# Reading an antibody interface with an LprI-like protein

Our target is a lysozyme inhibitor LprI-like N-terminal domain-containing protein from Gammaproteobacteria: MNFMTKTTLALLATSGLAAALISPLANAAHPSFDCAKATHEAEQLICKDAELAELDQRLAELYATLMKHTPASQQGALKTEQRGWVKGRNDCWKSDDQRGCIKAEYRSRIKELKDR

Our starting binder is an antibody Fv: VH: EVQLVESGPALVKPTQTLTLTCSFSGFSLSTSPTVISWIRQPPGKALEWLALIIDIRGKDYITYSSSLKTRLTISKDTSKSQVVLTMTNMDPVDTATYYCAREGISLPGGAIGLDLWGRGTLVTVSS VL: QPVLTQPPSASGTPGQRVTISCSGSSSNIADYEISWYQQVPGTAPKLLIYGDNNRPSGVPDRFSGSKSATSASLAISGLQSEDEADYYCAATPKEDLDGAVFGGGTKLTVL

Backbone model:
């Protein structure tokens, strides 16, 4: 029955390695979209870059909150804006510095939506 | 009184560049994000989407059909209420009626649909 | 991008219910909004159904749309002679700015 006393000691011995390998990076590395379906070069880069994935999560959360508080008559305009922004982010494949372009797009959009 | 009207040449020779203008009235591209698309239809055949443009807060976003993108350029002139499509190196297979259409910002919940179409303009490509 | 397959033709008699299918690949249509367009010969297309199953103002309620994971359907009940037209489905991505993909069209004949 008391698996916990031996398990607790074993977990303490390996917790440093397990925590470093699994918990924080795995949770922070997932963007809001399905990476298995990502076909755009920019999306594939976001999926393998923890900082960009975190920025995507922040933007997606902000956009969802804004949509929830946007009057029904204006939700269509906001949705169309976001579809256009996604196109602009994905066009970063044309940049000499695709990662820098994507990061700048996320930071700018987050600031824009916060100012609303 | 909201409308779109296509204009351009009825006849184009092979290899020439086609320029089409979509003139619209009763709405502004700058007051709400509005997608304008070009669609073509060869005689007796299916609709084919070509390109779109939208102005969001002074920045243009443009998407082209992947199969035709090297031949297409789309632009807008907000002061003239116009969207312009240019298609290079015309060929007889490009003979079609060309439409401009608006993605409806008036559809509930931001639903996607081309709710306003021009009457179309037939472009014949022939020697 | 999905490929949308429609039957090339359909027919019915006045008063019947007719269904026009629009089939995509199994994974593509779920991420897309489906719209339907009616085109009377010699005229521009007209939006008939948007958002998978909604009618714009002025479209009779005998027109209805539905969508599953792999296909969409347009149903016309109480078929009338004026319904004789070409019908196109279109798929547009919900979350980015790509253009519509049109089906090949279905010519509906009212017998």
């Amino acid at each position: 029955m008391n698996f916990m006393t031996k398990t607790t000691l074993a977990l303490l011995a390996t917790s440093g390695l397990a925590a470093a390998l699994i918990s924080p990076l795995a949770n922070a590395a997932h963007p809001s979209f399905d990476c298995a379906k990502a076909t755009h070069e920019a999306e594939q880069l976001i999926c393998k870059d923890a900082e960009l994935a975190e920025l995507d999560q922040r933007l997606a959360e902000l956009y969802a909150t804004l949509m929830k508080h946007t009057p029904a008559s204006q939700q269509g305009a906001l949705k169309t804006e976001q579809r256009g922004w996604v196109k602009g982010r994905n066009d970063c494949w044309k940049s000499d510095d695709q990662r820098g372009c994507i990061k700048a797009e996320y930071r700018s959009r987050i600031k824009e939506l916060k100012d609303r | 009184e909201v409308q779109l009207v296509e204009s351009g040449p009825a006849l184009v020779k092979p290899t020439q560049t086609l320029t089409l203008t979509c003139s619209f009235s009763g709405f502004s591209l700058s007051t709400s994000p509005t997608v304008i698309s070009w669609i073509r239809q060869p005689p007796g055949k299916a609709l084919e989407w070509l390109a779109l443009i939208i102005d969001i807060r002074g920045k243009d976003y443009i998407t082209y059909s992947s199969s035709l993108k090297t031949r297409l350029t789309i632009s807008k002139d907000t002061s003239k209420s116009q969207v312009v499509l240019t298609m290079t190196n015309m060929d007889p297979v490009d003979t079609a009626t060309y439409y401009c259409a608006r993605e409806g910002i008036s559809l509930p919940g931001g639903a996607i649909g081309l709710d306003l179409w021009g009457r179309g303009t037939l472009v014949t490509v022939s020697s | 991008q999905p490929v949308l397959t429609q039957p090339p033709s359909a027919s019915g008699t006045p008063g019947q219910r007719v269904t026009i299918s629009c089939s995509g690949s199994s994974s593509n249509i779920a991420d897309y909004e489906i719209s339907w367009y009616q085109q009377v010969p010699g005229t521009a297309p007209k939006l008939l159904i948007y958002g998978d199953n909604n009618r714009p103002s002025g479209v009779p309620d005998r027109f209805s749309g539905s969508k599953s994971a792999t296909s969409a359907s347009l149903a016309i009940s109480g078929l009338q002679s004026e319904d004789e037209a070409d019908y196109y489905c279109a798929a547009t991505p919900k979350e980015d700015l790509d253009g519509a993909v049109f089906g090949g069209g279905t010519k509906l004949t009212v017998l």

Let's look at the site. Numbering runs sequentially along each chain; antibody residues carry VH or VL, and unprefixed residues are the target's. The antibody sits on a helical stretch from A77 to G88, where G84 and G88, lacking side chains, leave room for close packing. Charges surround them: positive K79, R83 and K87, negative E81, E105 and E112. All our structures and binding effects are computed, so treat them as reasonable guesses rather than measurements.

At each step we modify the baseline, the best design so far.

## VL L97P

We begin in CDR-L3, putting proline in place of VL L97, which rests against R83, G84 and K87. The predicted result is a setback. The variant cannot be placed reliably on the target. Proline shortens the side chain and constrains the backbone, and either might disturb this loop. We keep leucine.

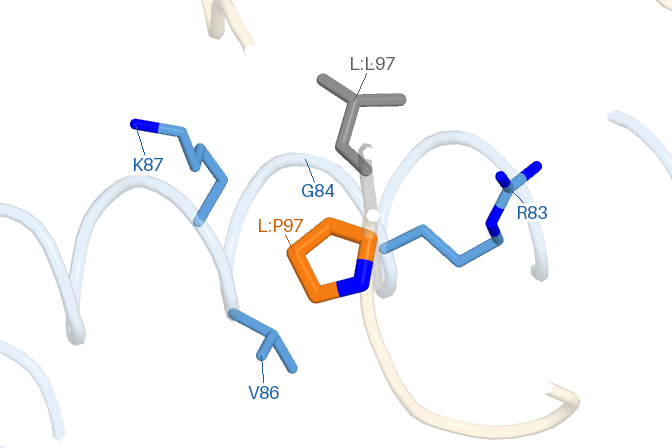
VL L97P beside target R83, G84, V86 and K87, with the old side chain gray, the new one orange and target residues blue. Only one of the repeated predictions is pictured each time, with dashes for its possible hydrogen bonds; the text counts only contacts that most of the models share.

## VH I56Y/E103D/G110W and VL P93D

Now four substitutions together. VH I56 packs against E81 and G84, VH E103 forms a salt bridge with R83, the VH G110 backbone hydrogen-bonds to K79, and VL P93 grazes R83. Against the baseline, this set is predicted to leave a far poorer binder. No dependable pose emerges. Added bulk or a shortened acid could be responsible, but we cannot separate them, and we discard the set.

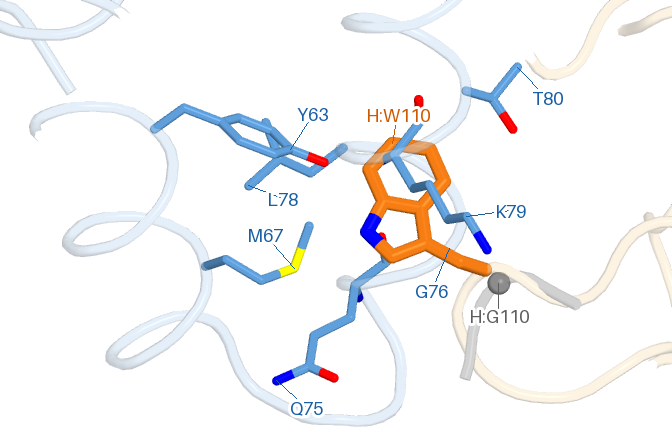
VH G110W, laid onto the earlier design's pose, near target Q75, G76, K79 and T80.

## VH I56G/G110F

Here we remove the VH I56 side chain from E81 and G84 and add a ring at VH G110, the backbone partner of K79. The resulting antibody is modelled as a much looser binder than the baseline. Its placement is uncertain, so lost packing and crowding in CDR-H3 remain only possibilities. Neither substitution stays.

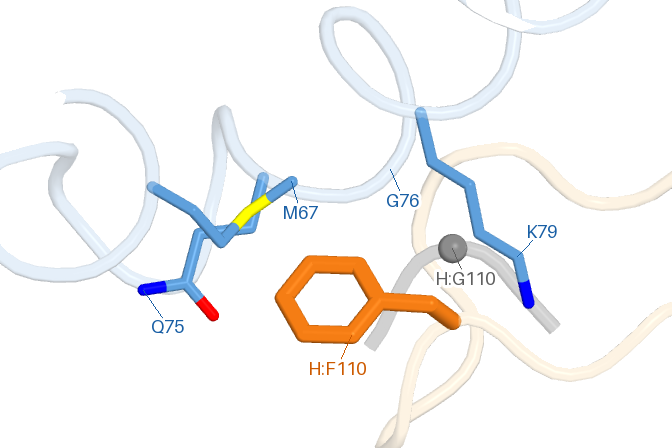
VH G110F with target M67, Q75, G76 and K79.

## VH I56W/E103T

This time VH I56, lying against E81 and G84, becomes tryptophan, while VH E103, paired with R83, becomes threonine. The variant's predicted affinity comes out far behind the baseline's. We have no trustworthy contacts to inspect. Threonine cannot make a salt bridge and tryptophan may be too large, so either could contribute. We drop both.

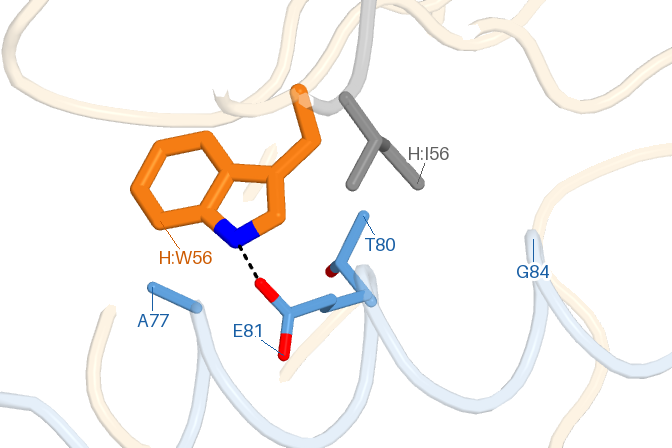
VH I56W with target A77, T80, E81 and G84.

## VL L97F/D98G

Back in CDR-L3, VL L97 covers R83, G84 and K87, while VL D98 only brushes H40 and R83. They become phenylalanine and glycine. The prediction places this pair far below the baseline, without a settled pose. The ring may fit badly, or glycine may loosen the loop. The baseline stands.

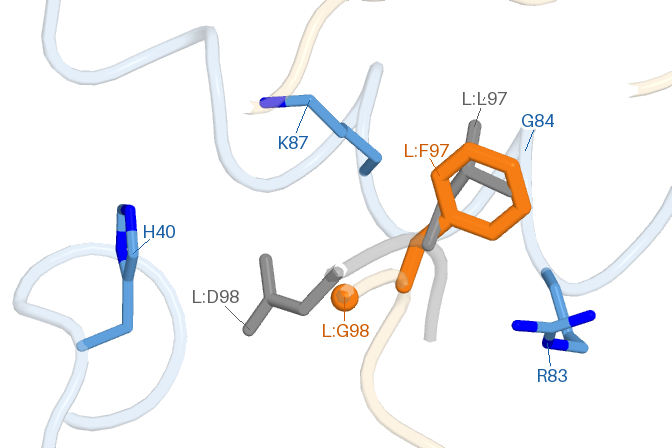
VL L97F/D98G with target H40, R83, G84 and K87.

## VH P33T/R57H/G110Y and VL L97S

This step spans four loops. VH P33 sits on A77 and T80, VH R57 makes salt bridges with E81 and E112, VH G110 bonds to K79, and VL L97 meets R83, G84 and K87. In sum, we get a large predicted setback. The antibody finds no convincing position, and with so many contacts altered, we cannot blame any one substitution. None is retained.

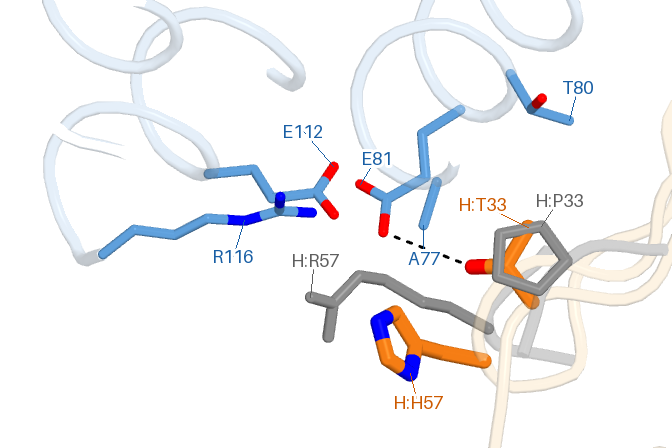
VH P33T/R57H with target A77, T80, E81, E112 and R116.

## VH Y61H

In CDR-H2, VH Y61 lies across G84, W85 and G88, and we exchange its ring for histidine's. This is predicted to leave a much poorer binder than the baseline. Although the new contacts are unresolved, a single substitution lets us locate the sensitivity. Plausibly, the smaller, more polar histidine covers this glycine-lined surface less well. We keep tyrosine.

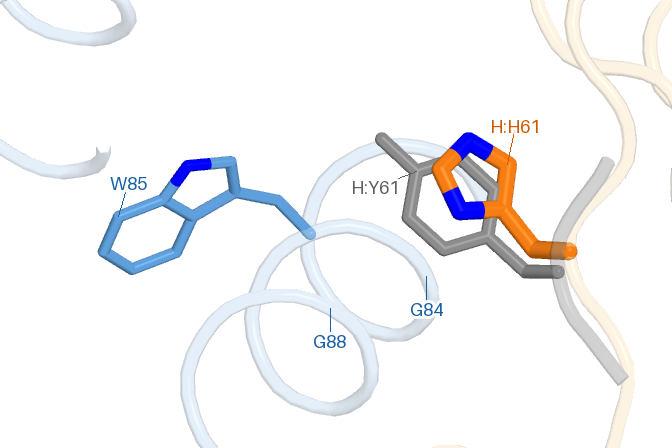
VH Y61H, laid onto the earlier design's pose, with target G84, W85 and G88.

## VH P33F

In CDR-H1, phenylalanine replaces VH P33, which contacts A77 and T80. The resulting antibody is expected to bind about as tightly as the baseline. The ring packs against A77 alone, and VH I56 loses its contact with G84. This position seems able to accept a ring without profiting from it, so proline remains.

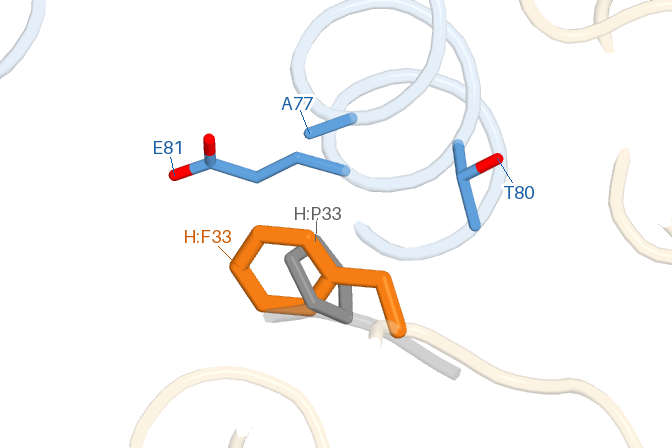
VH P33F with target A77, T80 and E81.

## VH K59R

VH K59, in CDR-H2, forms a salt bridge with E105, and arginine preserves its charge. The variant's computed affinity comes out ahead of the baseline's. VH R59 pairs with the same glutamate; perhaps its longer reach and broad guanidinium group allow better hydrogen-bond geometry. This becomes our baseline.

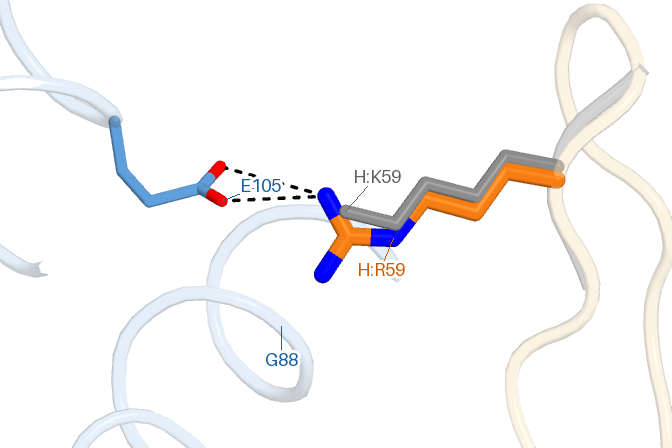
VH K59R with target G88 and E105.

## VH S32A/I105S

VH S32, in CDR-H1, has no lasting target contact, and VH I105, in CDR-H3, just grazes T80. They become alanine and serine. The calculation places this pair far above the baseline. VH A32 still lacks a consistent partner, and VH S105 only brushes G76 and A77, so the contacts don't explain the gain. An effect on loop shape is conceivable. We carry both forward.

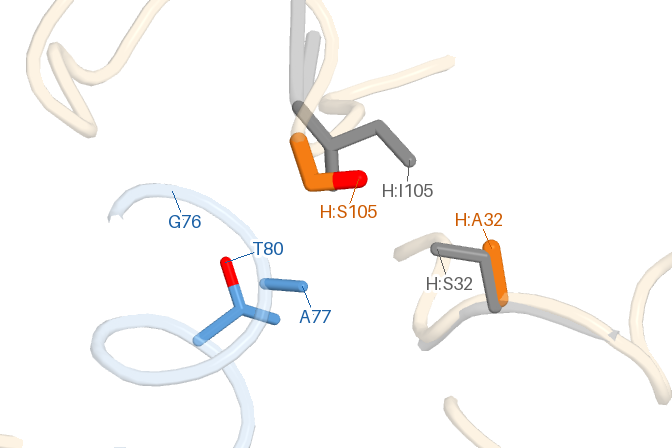
VH S32A/I105S with target G76, A77 and T80.

## VH P33M/V35N/I56Y/R57I

Of these four residues, VH P33 rests on A77 and T80, VH V35 skims T80, and VH I56 meets E81 and G84. VH R57 packs and pairs with E112, close to the like-charged R116. Overall, the prediction is a setback.

The antibody now adopts a different pose. VH Y56 packs against target D97, G100, C101 and A104, and VH I57 against target D91, K94, S95 and C101. VH M33 grazes target D96, while VH N35 has no regular partner. The substitutions may together undermine the original fit, and we leave them behind.

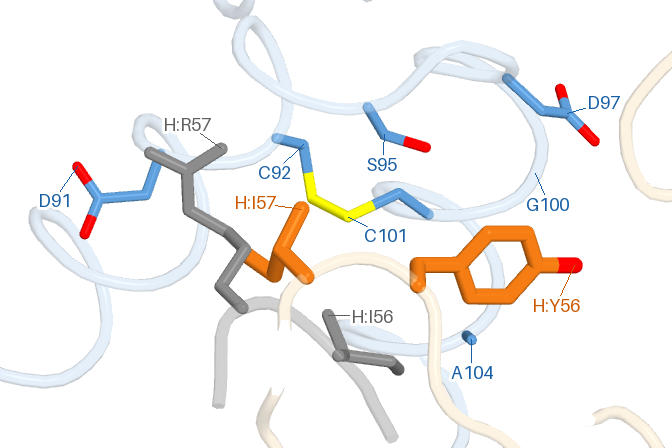
VH I56Y/R57I, with the old binder laid onto the new pose, near target D91, S95, D97, G100, C101 and A104.

## VL D96I

VL D96, in CDR-L3, touches V86 and hydrogen-bonds to R83 through its backbone, with its carboxylate near E43. With isoleucine here, the antibody is predicted to be a better binder than the baseline.

VL I96 keeps the backbone bond and packs against both V86 and K87. The backbones of VL P93 and VL K94 gain bonds to R83, and VH Y61 regains W85, although VL L97 loses K87. Relieving charge repulsion while adding nonpolar surface probably helps the loop settle. We keep this substitution.

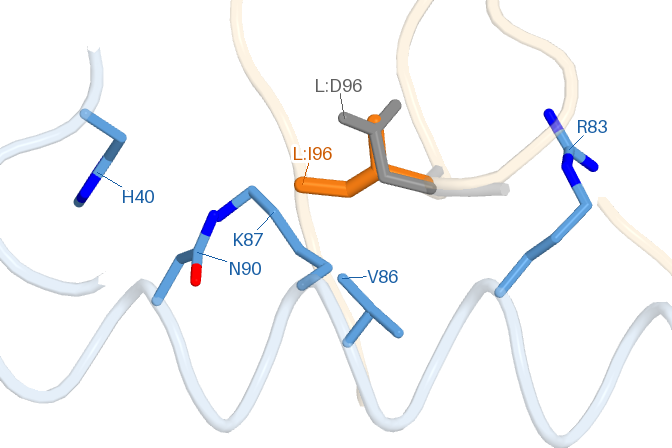
VL D96I with target H40, R83, V86, K87 and N90.

## VH I56L/R57N

In the current baseline, VH I56 contacts E81, while VH R57 bridges to E81 and E112 near R116. With leucine and asparagine in their places, the antibody is modelled as binding about as tightly as before. VH L56 reaches E81 and G84, and VH N57 hydrogen-bonds to E112. That bond, the extra packing and less repulsion from R116 may offset the lost salt bridges. The baseline is unchanged.

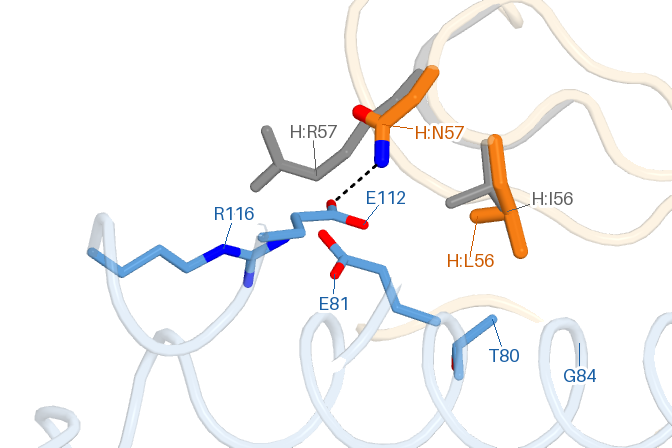
VH I56L/R57N with target E81, G84, E112 and R116.

## VH P33L/Y61I and VL L97M/A100P

VH P33 lies on A77 and T80, and VH Y61 on G84, W85 and G88. VL L97 packs against R83 and G84 and shares a backbone-to-backbone hydrogen bond with R83; VL A100 has no persistent contact. With all four replaced, predicted affinity comes out ahead of the baseline's.

VH L33 now meets A77 and E81, VH I61 meets G84 and K87, and VH I56 recovers G84. VL M97 preserves leucine's contacts, and VL P100 makes no steady ones. Aliphatic side chains may fit this helix well, but no substitution earns individual credit. We adopt all four.

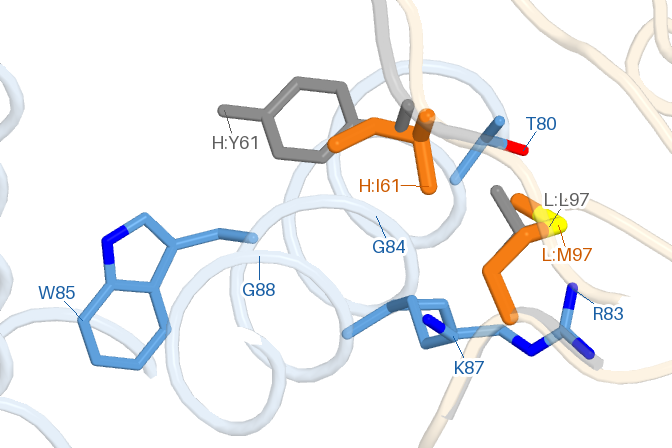
VH Y61I and VL L97M with target R83, G84, W85, K87 and G88.

## What this target wants

Our best design carries VH S32A/P33L/K59R/Y61I/I105S and VL D96I/L97M/A100P. Its interface is confidently modelled, and it is predicted to bind far better than the start.

Here is its sequence: VH: EVQLVESGPALVKPTQTLTLTCSFSGFSLSTALTVISWIRQPPGKALEWLALIIDIRGRDIITYSSSLKTRLTISKDTSKSQVVLTMTNMDPVDTATYYCAREGSSLPGGAIGLDLWGRGTLVTVSS VL: QPVLTQPPSASGTPGQRVTISCSGSSSNIADYEISWYQQVPGTAPKLLIYGDNNRPSGVPDRFSGSKSATSASLAISGLQSEDEADYYCAATPKEIMDGPVFGGGTKLTVL

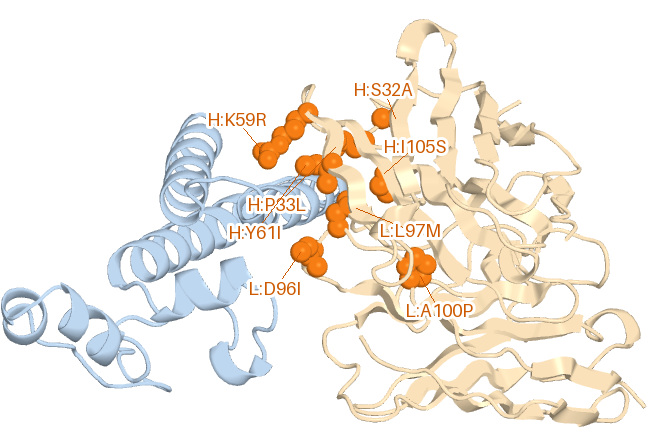
The whole final complex, with the target pale blue, the binder pale orange and side chains that differ from the start as orange spheres.

The predictions favor nonpolar packing along the helix: leucine at VH 33, isoleucine at VH 56, VH 61, VH 112 and VL 96, and leucine or methionine at VL 97. The CDR-L3 backbone holds R83, while VH G110 and VL E33 hold K79.

Among the target's acids, they favor arginine at VH 59 for E105, and arginine or asparagine at VH 57 for E112. They also favor small residues at VH 32 and VH 105, tested only together.

They disfavor histidine at VH 61, proline at VL 97 and aspartate at VL 96. Be wary, too, of aromatics at VH 56 or VH 110 and of replacing VH E103, although that evidence comes only from combined substitutions.